# Minibinder interface with an alphaproteobacterial nucleoside triphosphate pyrophosphatase

Target pyrophosphatase: MLASKSRVRSRLLKRAGVDFFVRPPDVDEAVVKKKAGNVSTKKLARILAETKARQVSSDFTDALVIGADQVLECQGVLFDKPAGKKAAREHLMKLRGKTHHLTCSVCVAQRGEIIWCQTDRADMTMLNFSNDFVEYYMEKAGDNIQASVGAYRLEDIGIQLFESIRGDYFTILGLPLLPLLDFLRTKNGVFK

Starting binder, 63 residues: MYSEEEVRKMIYDHVRYRYEMPEEEAEAFAEKFVEKSGGGDYDELLKQFKEFVEENRDDFLNR

Predicted complex (target, then binder):
Amino acid sequence: MLASKSRVRSRLLKRAGVDFFVRPPDVDEAVVKKKAGNVSTKKLARILAETKARQVSSDFTDALVIGADQVLECQGVLFDKPAGKKAAREHLMKLRGKTHHLTCSVCVAQRGEIIWCQTDRADMTMLNFSNDFVEYYMEKAGDNIQASVGAYRLEDIGIQLFESIRGDYFTILGLPLLPLLDFLRTKNGVFK
Amino acid sequence: MYSEEEVRKMIYDHVRYRYEMPEEEAEAFAEKFVEKSGGGDYDELLKQFKEFVEENRDDFLNR
Repeated sequence: MLASKSRVRSRLLKRAGVDFFVRPPDVDEAVVKKKAGNVSTKKLARILAETKARQVSSDFTDALVIGADQVLECQGVLFDKPAGKKAAREHLMKLRGKTHHLTCSVCVAQRGEIIWCQTDRADMTMLNFSNDFVEYYMEKAGDNIQASVGAYRLEDIGIQLFESIRGDYFTILGLPLLPLLDFLRTKNGVFK
Repeated sequence: MYSEEEVRKMIYDHVRYRYEMPEEEAEAFAEKFVEKSGGGDYDELLKQFKEFVEENRDDFLNR
């Protein structure tokens, strides 16, 4: 079972040939972040992923429940999903010409307990693009830029923002897929 | 083992968020599935859902 509202995560898991149902987690991420306090991006991503998986697993005790979370950090500053086009523009202006880090955690819960977790990181170097390019990009990307941290989706036009990328493609999209599949192979009935 | 009520909620949420099915359509779809599947275990329900999607492919072609 996938404890995520992310269409990208569900698409990746489906294309990998995994059978699953989607159950959106009922978790206020802002509250969880506030309670976590001043922790590393690795620990924050793990806490959020585990909270989502555990919350859904309490309702579906016989299922393996997958939770995931992705945290964007640039020069010690955390970036959330932009709260509108103005915020998205501001995020792109802050990230351009810099290297930011995507830290993604994936975990599996069963019977309300975390039974596996993995965290992976990608390094993302943006071009120092002009203000005119930012406006062009935002017009072409449309409303979907507000759905993702950093105001981009790498699988779409967002690739045009980047000078270089270092890390696993699936981790960048928001799901460390290969470690997850390795874990799922150890469980009965996952790859029938 | 999931009850029919639990299966209905599971399928409703799945088609709402995986396929963006409107609420009324998702309710009707979940009821049709439960009428055929009944209750069951998670892995059996996954198999039955996969078969049910194939039989109702037109409902999913635009999703």

The site includes the target's D19 to P24 loop, flanked by helical R7, S10, R11 and K14 on one side and M1, F60, D62 and A63 on the other. The binder meets it mainly with helices 1 and 3. All structures and binding effects here come from computation, not experiment.

Each mutant is built on the current lead, the best design so far, and compared with it. The starting binder is the first lead.

## Helices 1 and 3 along the central loop

As a variant of the current lead, Y19G is a weaker predicted binder. The binder's Y19, in helix 1, only grazes target K14, and glycine makes no lasting contact. With so little contact lost, the cost may lie in glycine's tendency to destabilize helices.

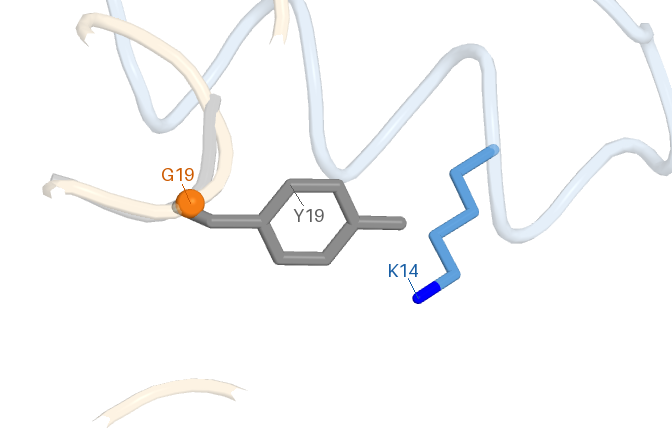
Y19G beside target K14, with the old side chain in gray, the new in orange and target residues in blue. These views use one predicted model apiece and draw its polar contacts as dashes; the text goes by what most predictions agree on, which may be fewer bonds.

With F49E, predicted binding deteriorates. Both side chains at this helix 3 position rest against target F21, and binder K50 now leans on target D19 too. A carboxylate is probably a poor substitute for a phenyl ring beside an aromatic partner.

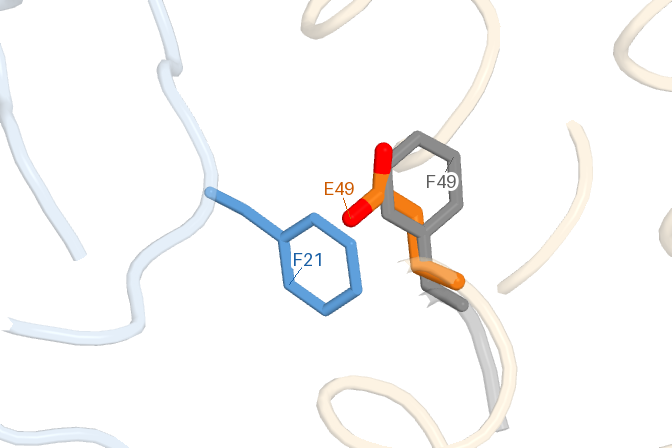
F49E with target F21.

L46R is expected to weaken the interaction. The binder's L46, in helix 3, lies across target D19, F20 and F21, whereas the arginine mutant cannot be placed reliably. A long, charged side chain seems ill suited to this largely nonpolar patch.

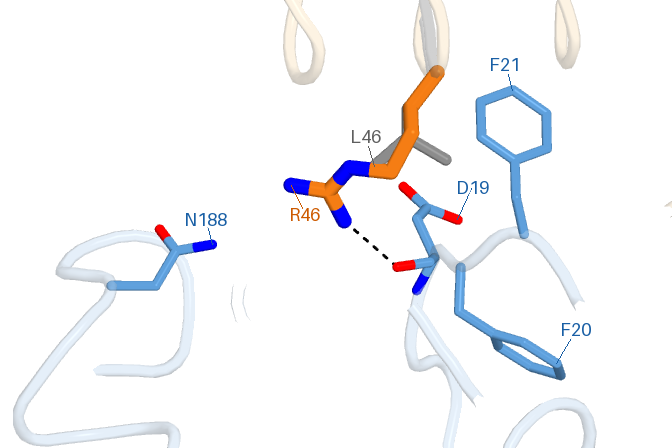
L46R with target D19, F20, F21 and N188.

If L46T is tested, it should come out behind the current lead. Its binding position is also uncertain. Threonine is small, polar and branched near the backbone, so the two results suggest that leucine's shape and hydrophobicity both help here.

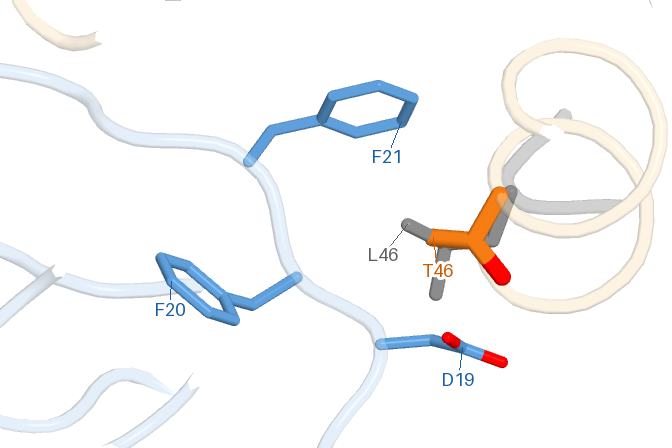
L46T with target D19, F20 and F21.

The modeled complex suggests that Y17K loosens binding. The binder's Y17, in helix 1, sits against target P24. Lysine keeps that contact, reaches target K5 and V22, and hydrogen-bonds to the K5 backbone. These additions do not explain the decline, though an aromatic ring may suit proline better.

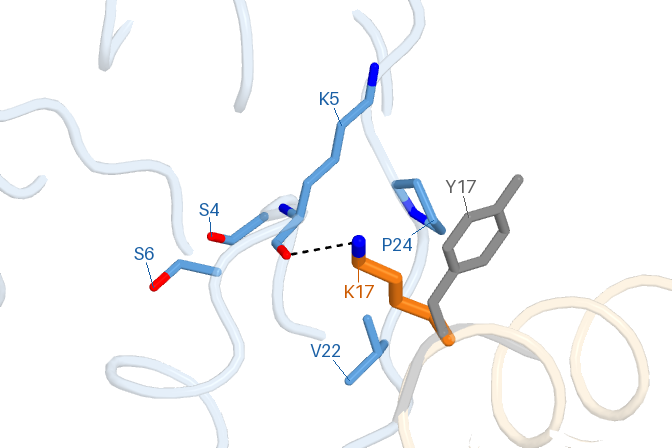
Y17K with target K5, V22 and P24.

H14A/E31R/Y42R/K50E is a far weaker predicted binder than the current lead, with no dependable placement. In the lead, binder H14 and Y42 both touch target F21 and hydrogen-bond to the target backbone, H14 at V22 and Y42 at M1 and F21. Binder K50 forms a salt bridge with target D19, which glutamate would be expected to repel, while binder E31 has no regular partner. The blame cannot be assigned to one edit.

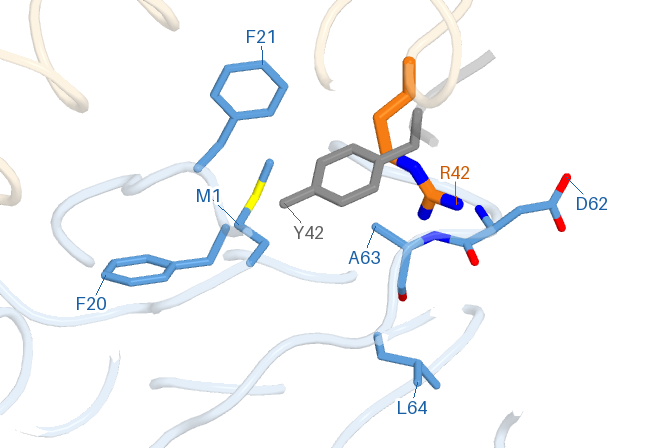
Y42R with target M1, F20, F21, D62 and A63.

## The edges of the site

With E20D, predicted binding is about unchanged. The binder's loop residue E20 lies against target R7 and forms a salt bridge with it. The shorter aspartate gives up the packing but keeps the bridge, suggesting that charge matters more than length.

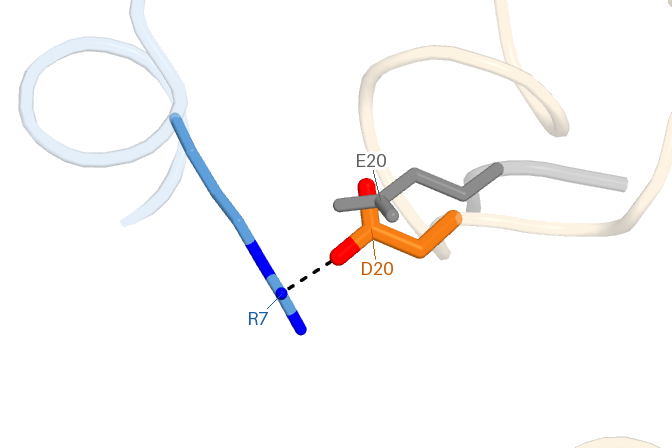
E20D with target R7.

D43E is expected to leave the interaction much as it is. The binder's D43, in helix 3, has no consistent target contact, and glutamate only brushes target N188 and G189. As with E20D, binder K50 settles against target D19 without evident benefit.

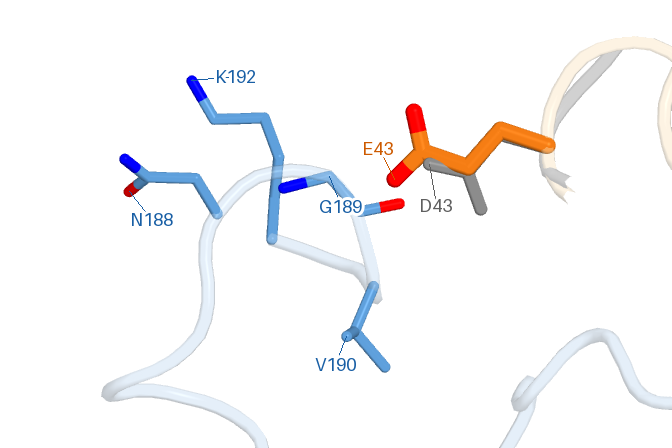
D43E with target N188 and G189.

If Y2H is tested, it should come out ahead, and it joins the current lead. In the binder's N-terminal loop, histidine keeps tyrosine's contacts with target F60 and D62 and adds a hydrogen bond to D62. The smaller polar ring plausibly suits this mixed aromatic and acidic surface. Elsewhere, binder Y42 gains a backbone hydrogen bond with target D62, and binder R18 comes against target S10 and K14.

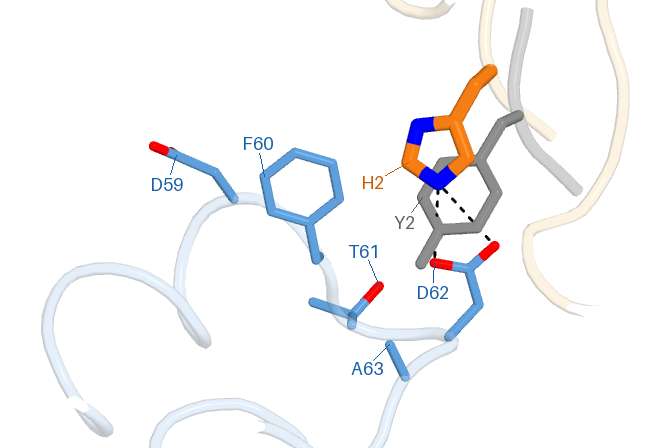
Y2H with target F60 and D62.

## Around target F21 and F60

The modeled complex suggests that L46I loosens binding. Isoleucine touches target F21 and F60 in place of leucine's D19, F20 and F21, and the binder shifts. Binder R16 and Y17 engage target R7, while binder H2 loses target F60 and D62. Even a nonpolar replacement, branched differently, apparently alters how this lead sits.

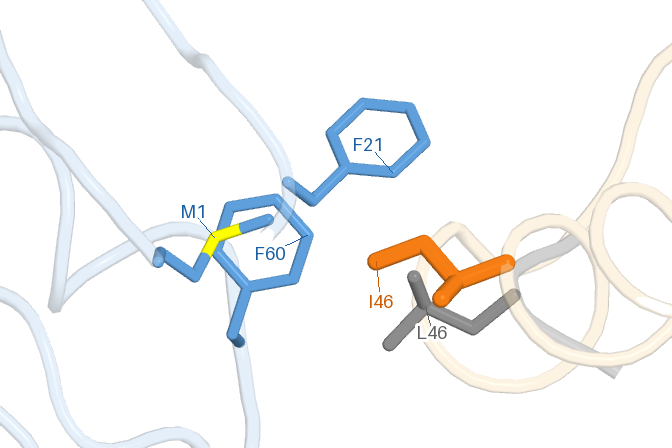
L46I with target M1, F21 and F60, the old binder laid onto the new pose.

As a variant of the current lead, H2F/I11H/E20M/L45M is a much weaker predicted binder, and its position is unresolved. The edits remove the groups that hydrogen-bond to target D62 and form the salt bridge with target R7. They also replace binder I11 and L45, both against target F21. Any of these could contribute.

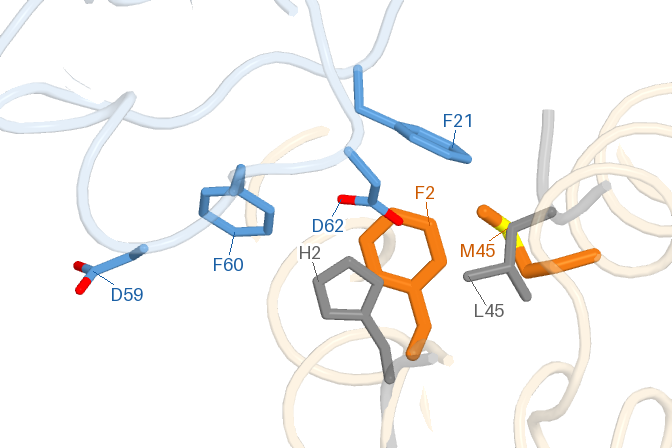
H2F and L45M with target F21, F60 and D62, the mutant laid onto the earlier design's pose.

With M10Q, predicted binding deteriorates sharply. The binder's M10, in helix 1, contacts target F21 and F60. Glutamine keeps F21 but trades F60 for target R23, hydrogen-bonding to R23 and the target's V22 backbone. The binder shifts, and its H2 loses target F60 and D62. New hydrogen bonds apparently cannot replace a nonpolar side chain between the two rings.

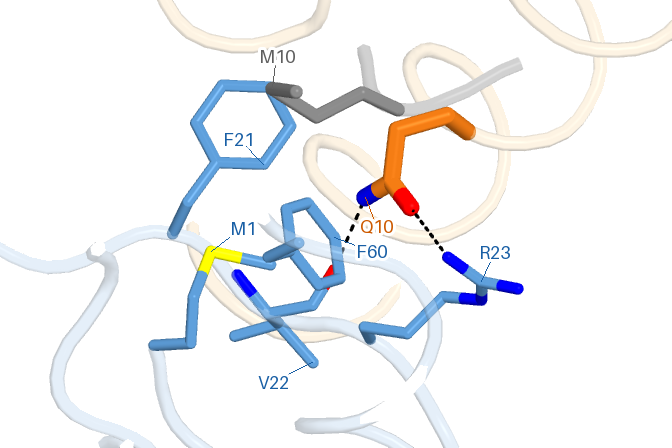
M10Q with target F21, V22, R23 and F60.

## Helix 1 and its neighbors

R18A is expected to strengthen the interaction, and it is carried forward. The binder's R18 lies against target S10 and K14, putting two positive charges close together. Alanine only skims target R7, S10, K14 and V22, while binder H14 gains contact with target F20. Relief of repulsion is the likely explanation.

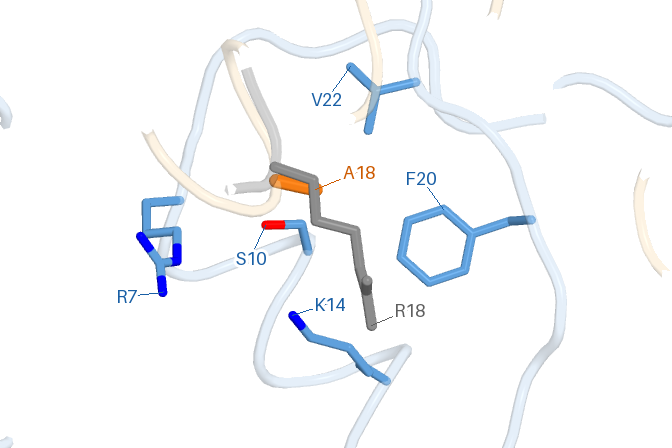
R18A with target R7, S10, K14, F20 and V22.

If I11F/H14T/L46I/D58E is tested, it should come out ahead, so all four edits enter the current lead. Binder F11 touches target F21 more lightly than isoleucine does. Binder T14 loses target F20 but keeps F21 and the hydrogen bond to the V22 backbone. Binder I46 now retains leucine's partners, target D19, F20 and F21, and binder position 58 stays out of regular contact.

Elsewhere, binder E6, M10 and D13 gain target F60, M1 and V22 respectively, and binder D41 no longer sits close to the like charge of target D62. No single edit can be credited, but L46I, unfavorable alone in an earlier lead, is evidently tolerated in this setting.

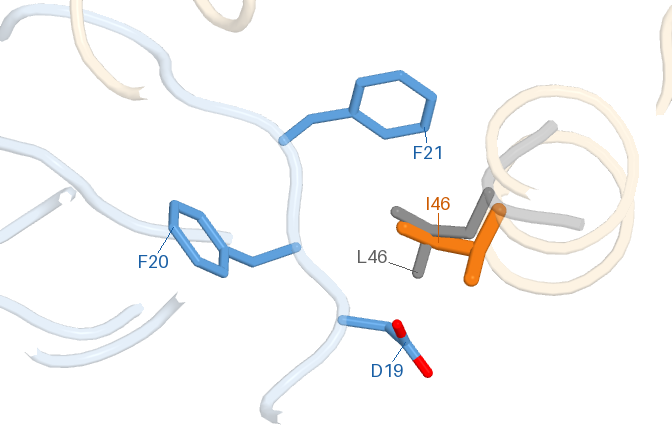
L46I with target D19, F20 and F21.

The modeled complex suggests that E23K makes little difference to binding. Neither side chain at this helix 2 position holds a target contact, which probably explains why reversing the charge is tolerated.

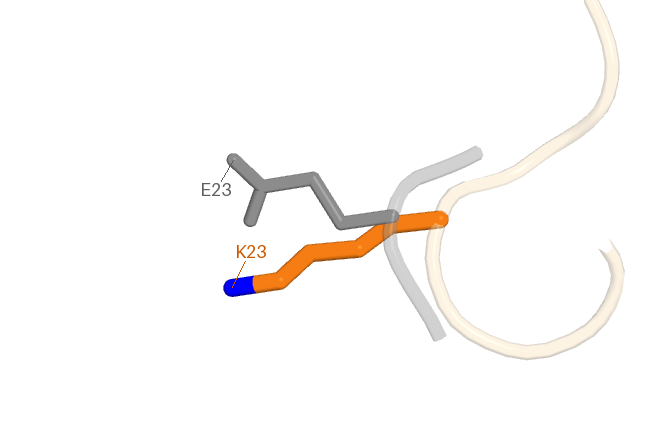
E23K, with no target residue close enough to draw.

## Polar contacts and the aromatic center

E6D/D13V/L45R/F49V is a far weaker predicted binder than the current lead and finds no reliable position. In the lead, binder E6 touches target F60, and binder D13 touches target V22 and P24 and forms a salt bridge with target R23. Binder L45 and F49 both meet target F21. Losing the bridge, adding charge beside F21 and shrinking a nonpolar contact are all plausible costs.

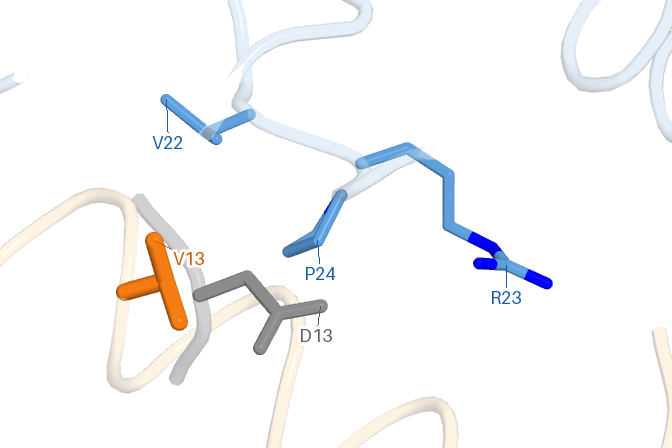
D13V with target V22, R23 and P24.

With E20V/Y42Q/F49I/K50N, predicted binding deteriorates greatly, and the placement is uncertain. The edits remove the charges that pair binder E20 with target R7 and R11 and binder K50 with target D19. They also take away the rings of binder Y42 and F49 beside target F21. Their separate effects are unknown.

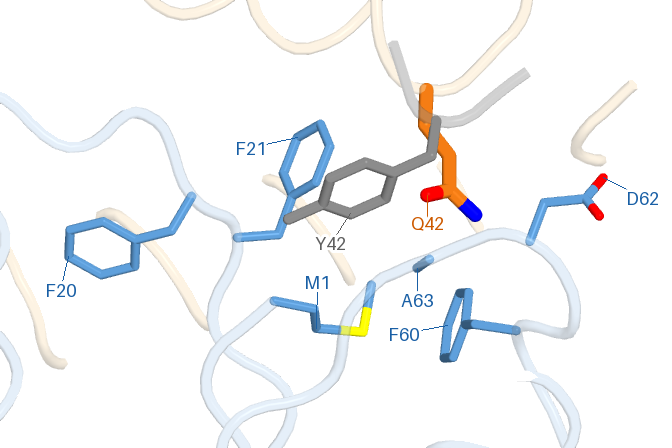
Y42Q with target M1, F21, D62 and A63.

T14V/R16N/E20K/F49V is expected to weaken the interaction severely, again without a trustworthy placement. Valine lacks the hydroxyl of binder T14, a residue that hydrogen-bonds to the target's V22 backbone. Lysine at binder position 20 would face target R7 and R11, and F49V offers less surface to target F21. Any benefit from removing binder R16's charge near target R7 is hidden in the combination.

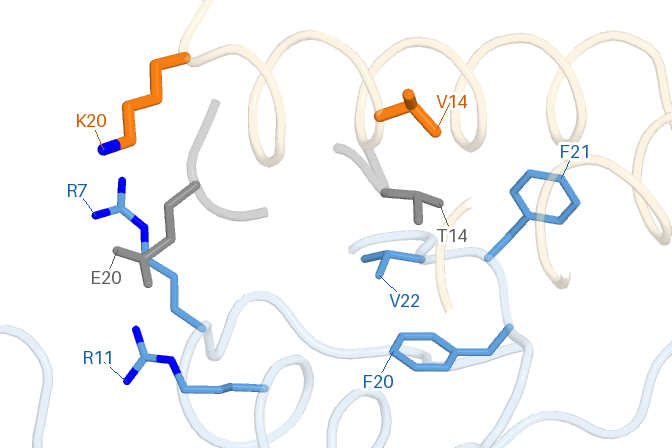
T14V and E20K with target R7, R11, F21 and V22, the mutant laid onto the earlier design's pose.

## What the target wants

The best design carries Y2H/I11F/H14T/R18A/L46I/D58E. Its interface is modeled with confidence, and it is predicted to bind far better than the starting binder.

Final sequence: MHSEEEVRKMFYDTVRYAYEMPEEEAEAFAEKFVEKSGGGDYDELIKQFKEFVEENREDFLNR

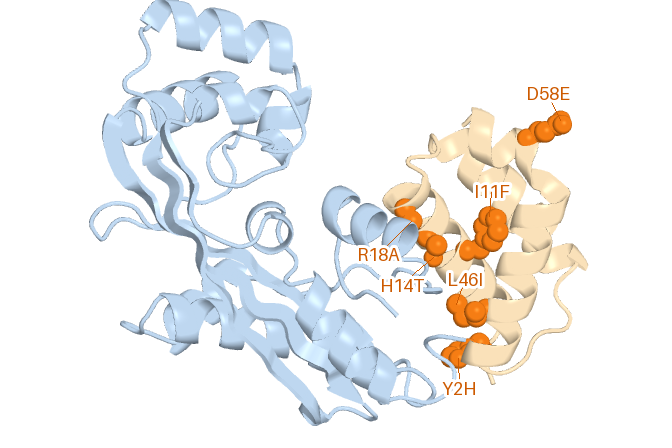
The final complex, with the target in pale blue, the binder in pale orange and side chains that differ from the start as orange spheres.

The predictions favor nonpolar cover around target F21, supplied by binder M10, Y42, L45, I46 and F49. The single edits support methionine at 10, phenylalanine at 49 and leucine at 46, with isoleucine succeeding there only alongside other changes. Binder Y42 and T14 also hydrogen-bond to the target backbone, although neither is tested alone.

Around that center, the predictions favor a binder with histidine at 2 for target F60 and D62, a small uncharged residue at 18 near target K14, and tyrosines at 17 and 19. The best design also keeps complementary charges: an acid at 20 for target R7 and R11, D13 for target R23 and K50 for target D19. The support for these comes from contacts and combined edits.

The predictions disfavor charged or polar replacements at binder positions 10, 46 and 49, positive charge at 18 and glycine at 19. Extra contacts alone are no sign of progress, especially when the binder shifts and loses target F60 and D62.